Designing a small helical binder for CbiX

The target was CbiX, a cobalamin (vitamin B12) biosynthesis protein from Pseudomonadota. The site lay across several of its helices and neighbouring loops, a surface that mixed aromatic and aliphatic side chains with charged ones.

Target sequence: MSSTQKKAVVLFGHGARDPQWAEPMKRLQSILIGQLPNVQVELAFLELMAPSLPDTVDCMAQGGVTHIQVVPIFFGRGGHLKNDFPVIMAELKARHPGLNIEATSAVGQWDAVWQAIANEIVQQV

Starting binder, 64 residues: NEEEERERIIDALIDFLMLHFLVFRAEEENAEERGETEEERRERRREFFEEMIRIVISFLSQLQ

Computed backbone of the complex, before any changes:
């Protein structure tokens, strides 16, 4: 049980060939840094862009982070989340046994996200 | 294979569009708190849609 916590959030996205794909993630990172002054906020990608999730976690652990919340930024059907993500998370937990690593469900599964979209649609009617 | 690659491109586009919209909404709320003018609001909205269009075109070209 850790009596001292150094917390981080990892915004985890798929990645794409076009580097502009990451711009909304960088903007979200900036917003969160402003709202979470004692939390390190990092980006990580599944493929096509650096850094990978394993590399990001390794770097944060070396920097003394003790608690990591991974937030998967996925909205599509993405079989990767079902099949690959649990394997990646299990490997990271095994590699860093003293590190508290958790993940939320993908943001596309959050009722609050869909309610925000619905609210905008209602305003346009 | 080609079908799998097309699905990955479409999923990436969906992820981008959804996140881009949500971030835009968050940024709009922050700008309102700062007292953004109507002209500044219109410019930010124009930039949002132009960026969205550019990325959609880029992804559609990958499906060809």

All structures and binding changes described here came from computation, and none was measured.

The binder's first helix made most of the starting contacts, running from the target's Arg17 and Glu47, past its Trp21, Phe75 and Pro24, to its Glu120. The second helix added a few more. Each trial made several swaps in the best binder so far, called the template, and was compared with it.

Trial 1 changed histidine 20 to serine, alanine 26 to isoleucine and isoleucine 55 to serine, giving a binder predicted to outperform the starting design. The larger Ile26 packed against the target's Ile31, which alanine had only grazed, while the two serines largely gave up contacts with the target's Pro24 and Gln20. The new hydrophobic pairing may have outweighed those losses, although no swap was tested alone. This design became the template.

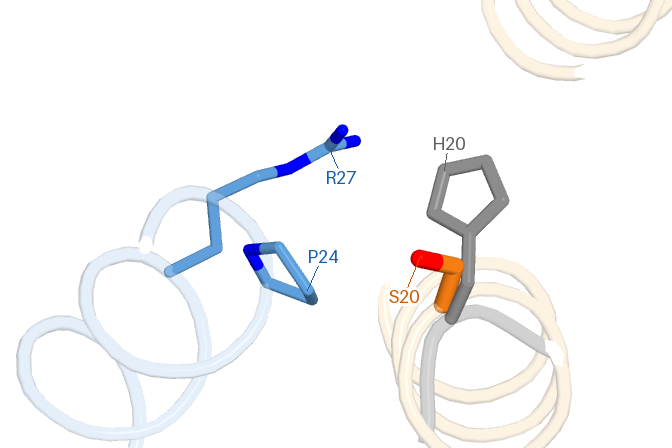
Histidine 20 to serine beside the target's Pro24 and Arg27, with the old side chain gray, the new one orange and target residues blue. Here and below, any dashes link polar atoms that lie close in one sampled model; the discussion ignores those that don't recur across predictions.

Trial 2 changed aspartate 15 to glutamate, leucine 19 to phenylalanine and glutamine 62 to threonine. Predicted affinity turned out far lower, and the variant could not be placed reliably on the target. In the template, Asp15 hydrogen-bonded to the target's backbone at Phe75 and Gly76, and Leu19 nestled among the target's Pro24, Met25 and Ile73. Both replacements kept the general chemistry but added bulk, which may have spoiled a close fit. The template was kept.

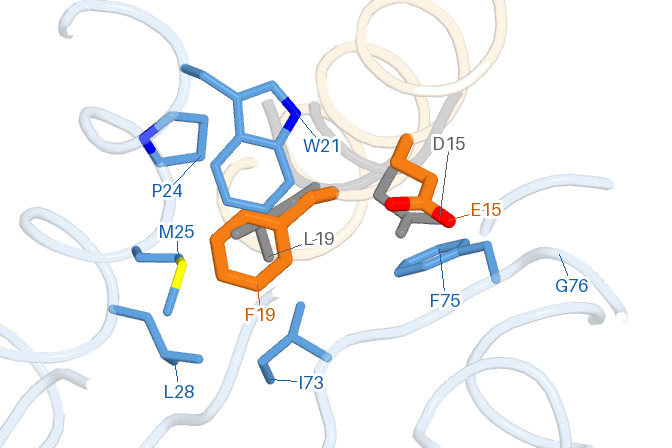
Leucine 19 to phenylalanine and aspartate 15 to glutamate, near the target's Pro24, Ile73 and Phe75.

In trial 3, aspartate 15 to methionine and serine 20 to tryptophan were swapped into the template. They severely impaired modelled binding and were dropped. No dependable complex emerged, but methionine lacked the carboxylate that had bound the target's loop backbone, and tryptophan may have crowded the target's Pro24.

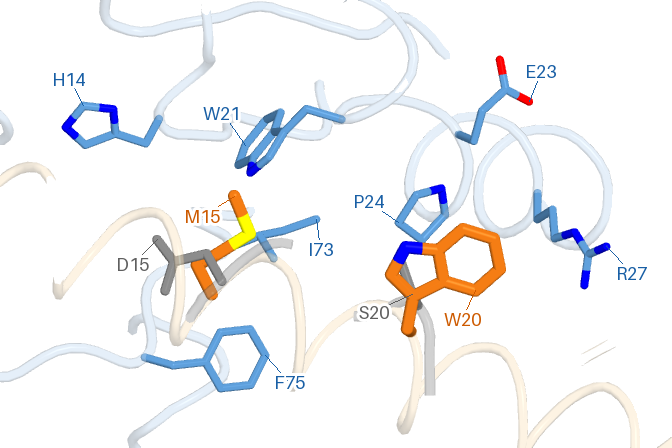
Aspartate 15 to methionine and serine 20 to tryptophan, near the target's Pro24 and Phe75.

Carrying glutamate 4 to isoleucine, glutamate 5 to serine and phenylalanine 16 to methionine, the binder of trial 4 was expected to be weaker than the template. Position 4 made no lasting contact in either form. Ser5 lost the salt bridge to the target's Arg17, and Met16 still met the target's Trp21 but no longer its Pro24. Either the missing charge or the missing flat ring could have been responsible, and the swaps were discarded.

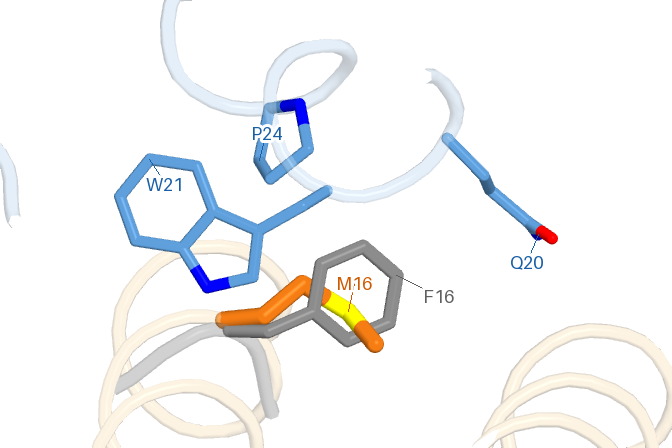
Phenylalanine 16 to methionine, beside the target's Gln20, Trp21 and Pro24.

Trial 5 combined glutamate 4 to valine, glutamate 7 to arginine and leucine 19 to glutamine. Computed binding moved sharply downward, with no credible bound arrangement, so the template stood. Of the original residues, only Leu19 had steadily touched the target, suggesting that a polar amide was poorly suited to its hydrophobic surroundings.

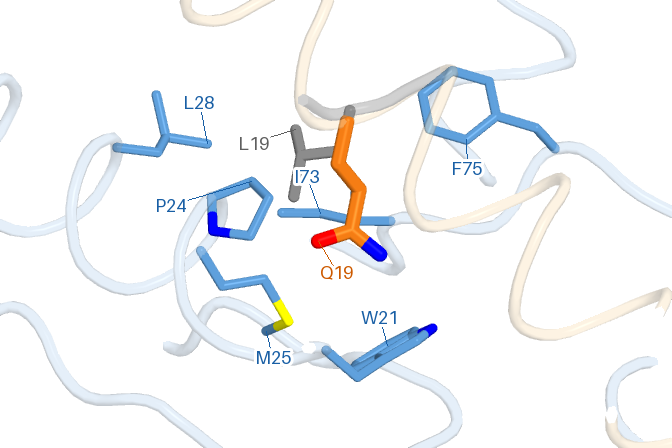
Leucine 19 to glutamine, among the target's Pro24, Met25 and Ile73.

Trial 6 changed aspartate 15 to isoleucine, arginine 25 to glycine and glutamine 62 to tyrosine. This binder was predicted to underperform the template by a wide margin and was set aside. Its position on the target was uncertain, but isoleucine could not have made aspartate's side-chain hydrogen bonds. Glycine removed the charge that had paired with the target's Glu120 and may also have loosened the helix.

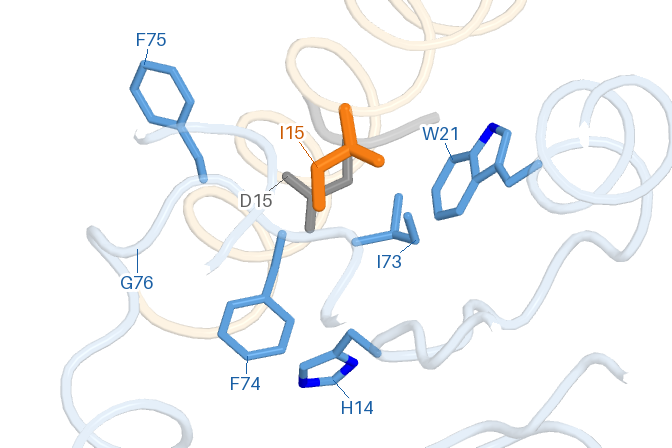
Aspartate 15 to isoleucine, beside the target's Phe74, Phe75 and Gly76.

Following isoleucine 9 to alanine, leucine 13 to phenylalanine and arginine 25 to leucine in trial 7, predicted affinity turned out higher. Phe13 packed against the target's Trp21, a contact leucine had not held, and Ala9 brushed the same ring. Leu25 rested against the target's Glu120 in place of the former salt bridge. Elsewhere, the binder's Asp15 and Leu22 gained packing with the target's Phe75 and Val113 respectively, while its Val23 lost the target's Leu28. The added aromatic contact was a plausible contributor, though the gain belonged to the three swaps together. All entered the template.

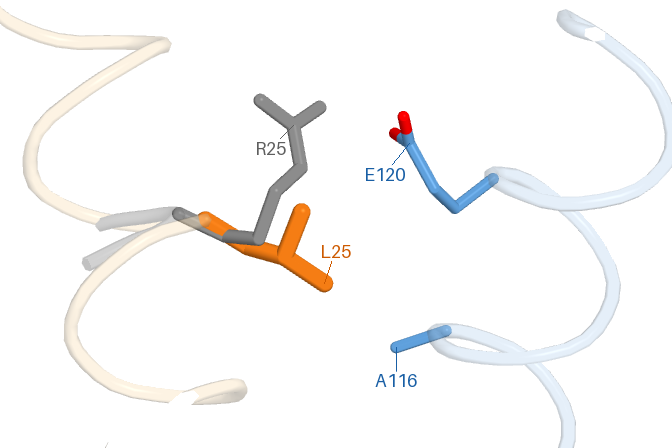
Arginine 25 to leucine, beside the target's Ala116 and Glu120.

Introduced in trial 8, aspartate 15 to glutamate, leucine 19 to serine and glutamate 28 to phenylalanine greatly impaired modelled binding. Glu15 kept the backbone hydrogen bonds, and Phe28 replaced a like-charge encounter with the target's Glu120 by packing against it. Ser19, however, only skimmed the hydrophobic patch that leucine had filled, and the binder's Leu22 lost the target's Val113. Poorer packing seemed the likeliest cause, and the template was retained.

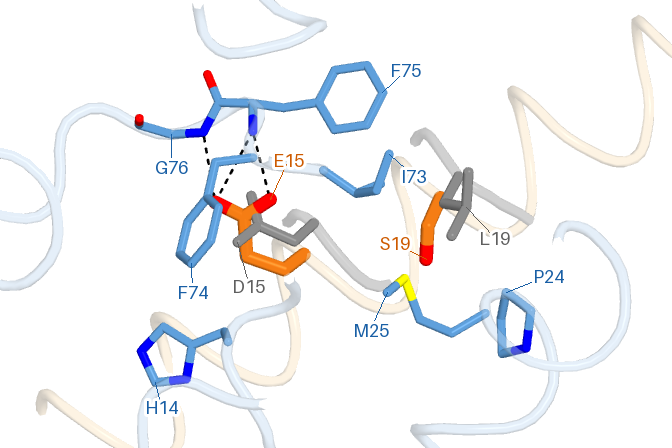
Aspartate 15 to glutamate and leucine 19 to serine, near the target's Pro24, Ile73 and Phe75.

With methionine 18 to alanine and leucine 25 to alanine, the binder of trial 9 was expected to be far weaker, and it was not kept. The alanines still touched the target's Phe75 and Glu120 respectively. Yet the binder's Leu22 lost its contact with that phenylalanine, and its Arg45 lost a salt bridge to that glutamate. The larger side chains may therefore have supported their neighbours as well as covering more surface.

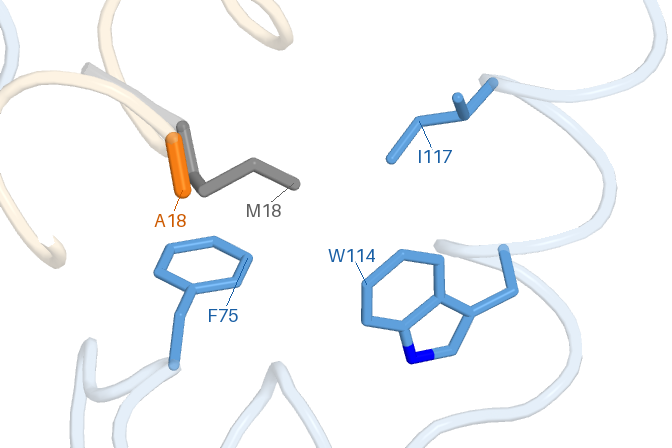
Methionine 18 to alanine, near the target's Phe75, Trp114 and Ile117.

Trial 10 paired valine 23 to tyrosine with glutamate 27 to leucine, and computed binding fell steeply. Tyr23 added a contact with the target's Ile31, but Leu27 gave up a salt bridge to the target's Arg27, and the binder's Arg45 again parted from the target's Glu120. Extra packing apparently did not repay the lost charge pairs, or the ring fitted awkwardly. The template was unchanged.

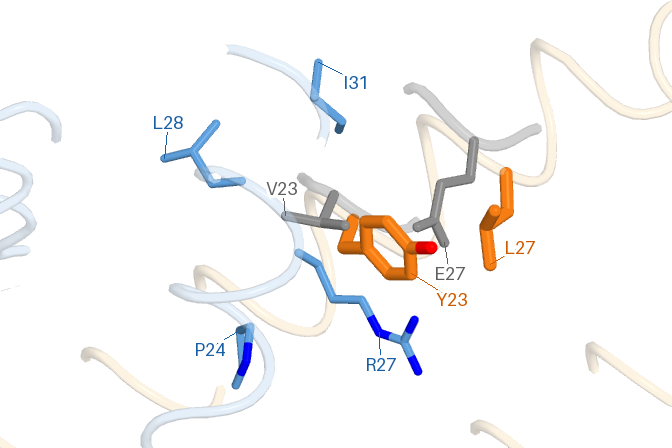
Valine 23 to tyrosine and glutamate 27 to leucine, beside the target's Arg27 and Ile31.

Trial 11 changed leucine 19 to tryptophan and valine 23 to tryptophan, giving a binder predicted to fall far short of the template. No trustworthy complex was obtained, and both swaps were dropped. The original residues had lain one turn apart against a target helix, where two bulky indole rings probably could not be accommodated.

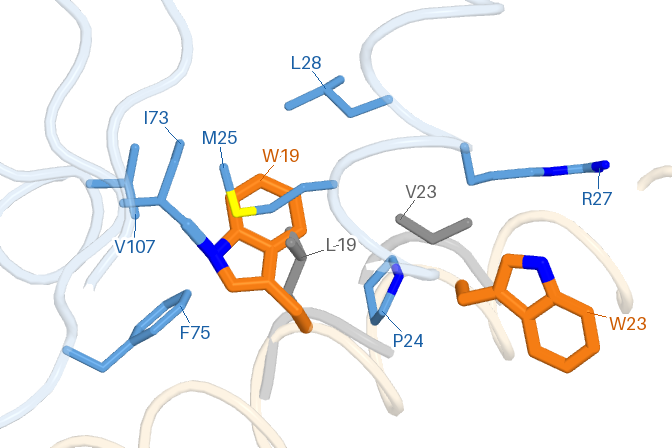
Leucine 19 and valine 23 each changed to tryptophan, near the target's Pro24, Arg27 and Leu28.

After arginine 8 to valine, leucine 19 to alanine and glutamate 27 to tyrosine in trial 12, predicted affinity was much lower. Val8 kept contact with the target's His14 but lost its His80 and the salt bridge to its Glu47. Ala19 reached only the target's Pro24, and Tyr27 found no stable partner. The binder's Glu51 took over the pairing with the target's Arg27, evidently without offsetting losses along the helix. The template stayed.

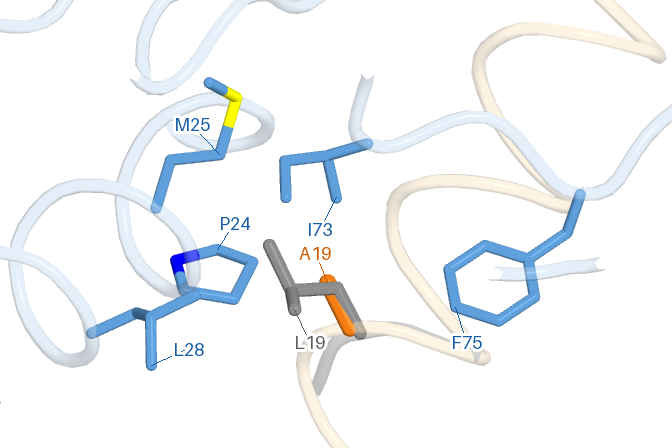
Leucine 19 to alanine, among the target's Pro24, Met25 and Ile73.

In trial 13, swapping aspartate 15 to serine, methionine 18 to valine and leucine 25 to arginine strongly impaired modelled binding. Ser15 hydrogen-bonded to the target's backbone at Phe75 but not at Gly76, suggesting that a hydroxyl could not span the loop as a carboxylate had. Val18 still touched the target's Phe75. Arg25 restored its salt bridge to the target's Glu120, but this did not rescue the variant, which was discarded.

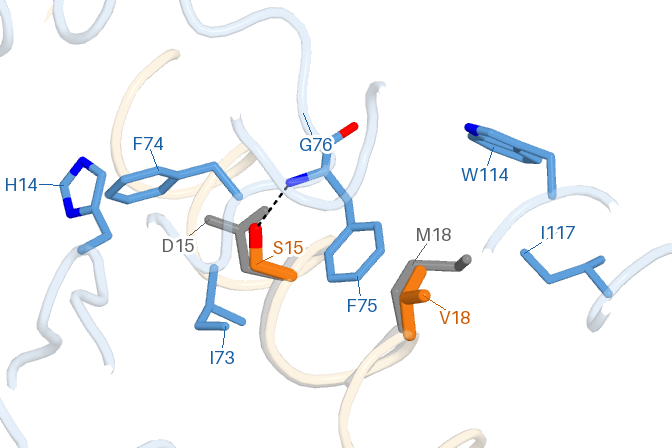
Aspartate 15 to serine and methionine 18 to valine, near the target's Phe75, Gly76 and Ile117.

Carrying methionine 18 to valine, glutamate 28 to aspartate and methionine 52 to lysine, the binder of trial 14 was expected to be weaker, and the template was kept. The contacts did not explain this. Val18 still met the target's Phe75, Asp28 avoided the like charge of the target's Glu120, and position 52 had no persistent target contact before or after.

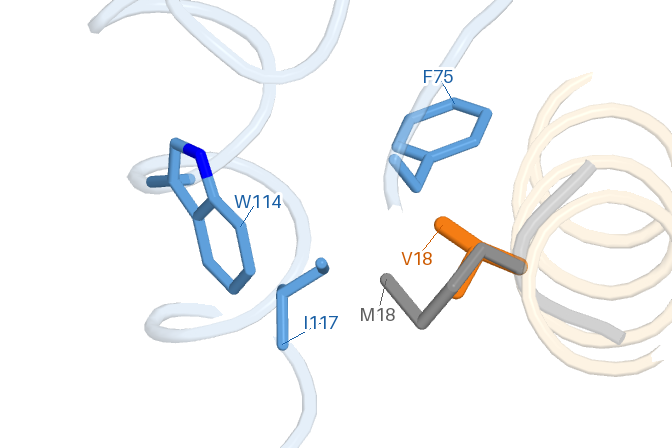
Methionine 18 to valine, near the target's Phe75, Trp114 and Ile117.

Trial 15 combined methionine 18 to valine, arginine 45 to histidine and glutamate 51 to asparagine. Computed binding moved downward, and the swaps were not adopted. His45 lost the salt bridge to the target's Glu120, although the binder's Asp11 gained one to the target's Arg77. Position 51 had no steady partner either way. Valine, shorter than methionine and less favourable in a helix, may also have contributed, but it was never tested alone.

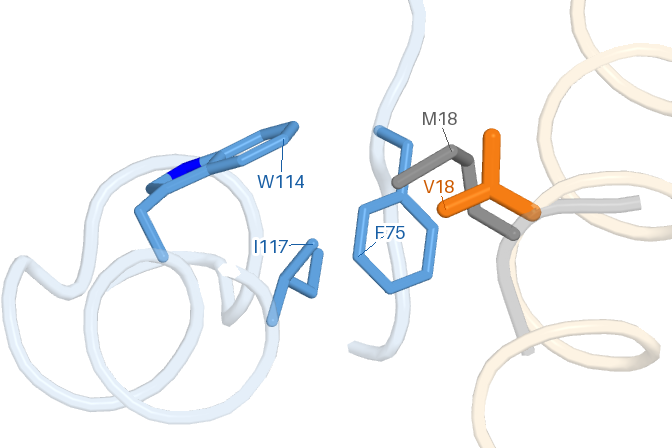
Methionine 18 to valine, with the target's Phe75, Trp114 and Ile117 alongside.

Trial 16 changed leucine 25 to serine and glutamate 27 to isoleucine, and the binder was predicted to underperform the template greatly. Ser25 and Ile27 scarcely reached the target's Glu120 and Arg27 respectively. The binder's Ile26 also left the target's Ile31, and its Arg45 lost its salt bridge, as though this end of the interface had loosened. Neither swap was kept.

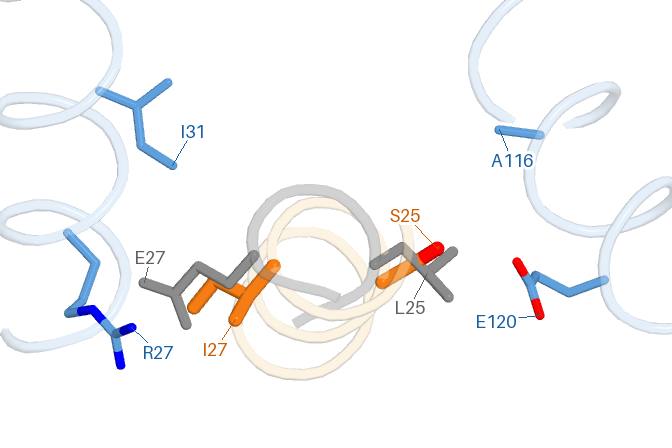
Leucine 25 to serine and glutamate 27 to isoleucine, near the target's Arg27, Ile31 and Glu120.

Following asparagine 30 to methionine and glutamine 62 to serine in trial 17, predicted affinity turned out higher. Neither position held a steady target contact before or after, so the contacts offered no explanation. Methionine's greater preference for helices might have helped indirectly. Both swaps passed into the template.

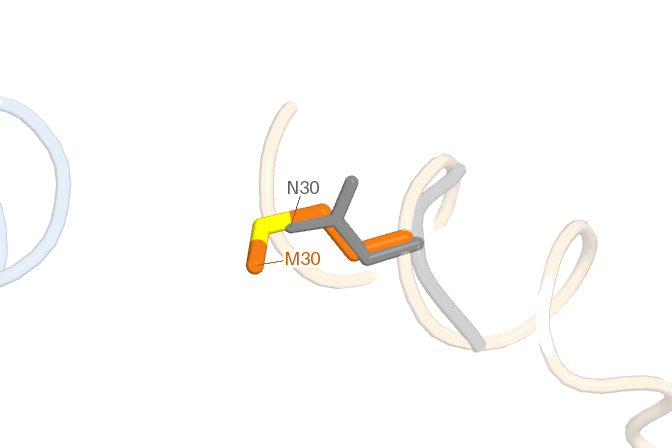
Asparagine 30 to methionine, with no target residue near enough to be drawn.

In trial 18, serine 20 to valine, leucine 22 to tyrosine and valine 23 to tryptophan severely impaired modelled binding, leaving no reliable complex. In the template, Leu22 had fitted against the target's Phe75 and Val113, and Val23 against the target's Arg27 and Leu28. Large aromatic rings probably overfilled these spaces, and the swaps were rejected.

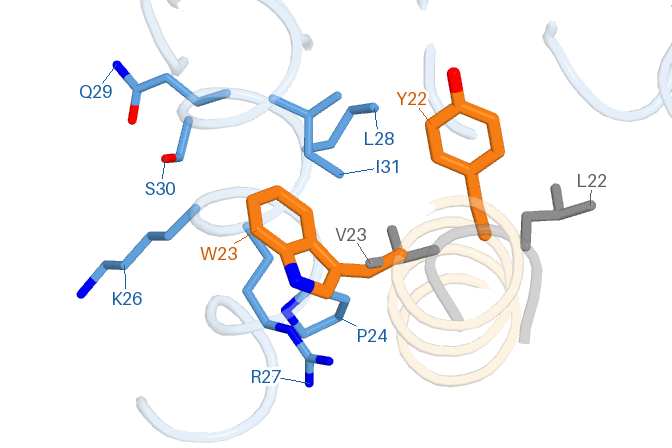
Valine 23 to tryptophan and leucine 22 to tyrosine, overlaid on the earlier design's pose near the target's Pro24, Arg27, Leu28 and Ile31.

The best design was thus that of trial 17, predicted to bind far better than the start through a confidently modelled interface. It carried Ser20, Ile26 and Ser55 from trial 1, Ala9, Phe13 and Leu25 from trial 7, and Met30 and Ser62 from trial 17.

Final binder: NEEEERERAIDAFIDFLMLSFLVFLIEEEMAEERGETEEERRERRREFFEEMIRSVISFLSSLQ

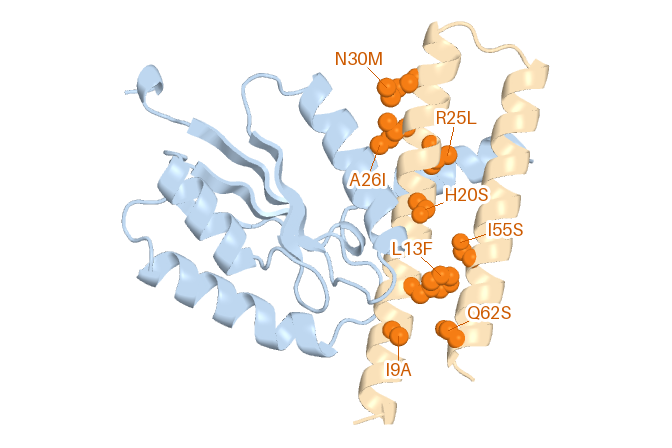
The final complex, with the target pale blue, the binder pale orange and side chains that differ from the start as orange spheres.

Against this target, the predictions favoured a helix with aspartate at position 15, to hydrogen-bond to the target's backbone at Phe75 and Gly76, and leucine at 19, to fit among its Pro24, Met25 and Ile73. Every variant that replaced either fared far worse, although always alongside other swaps. Around them, the preferred side chains were hydrophobic and moderate in size: Met18 and Leu22 against the target's Phe75, Val23 against its Arg27 and Leu28, Leu25 against its Glu120, and Ile26 against its Ile31. Aromatic rings suited binder positions 13, 16 and 59, around the target's Trp21.

At the rim, the predictions favoured complementary charges, with the binder's Glu5, Arg8, Glu27 and Arg45 paired respectively with the target's Arg17, Glu47, Arg27 and Glu120. They disfavoured designs that removed those charges, shortened the side chains at 18 or 25, placed large rings at 19, 22 or 23, or made position 19 small or polar.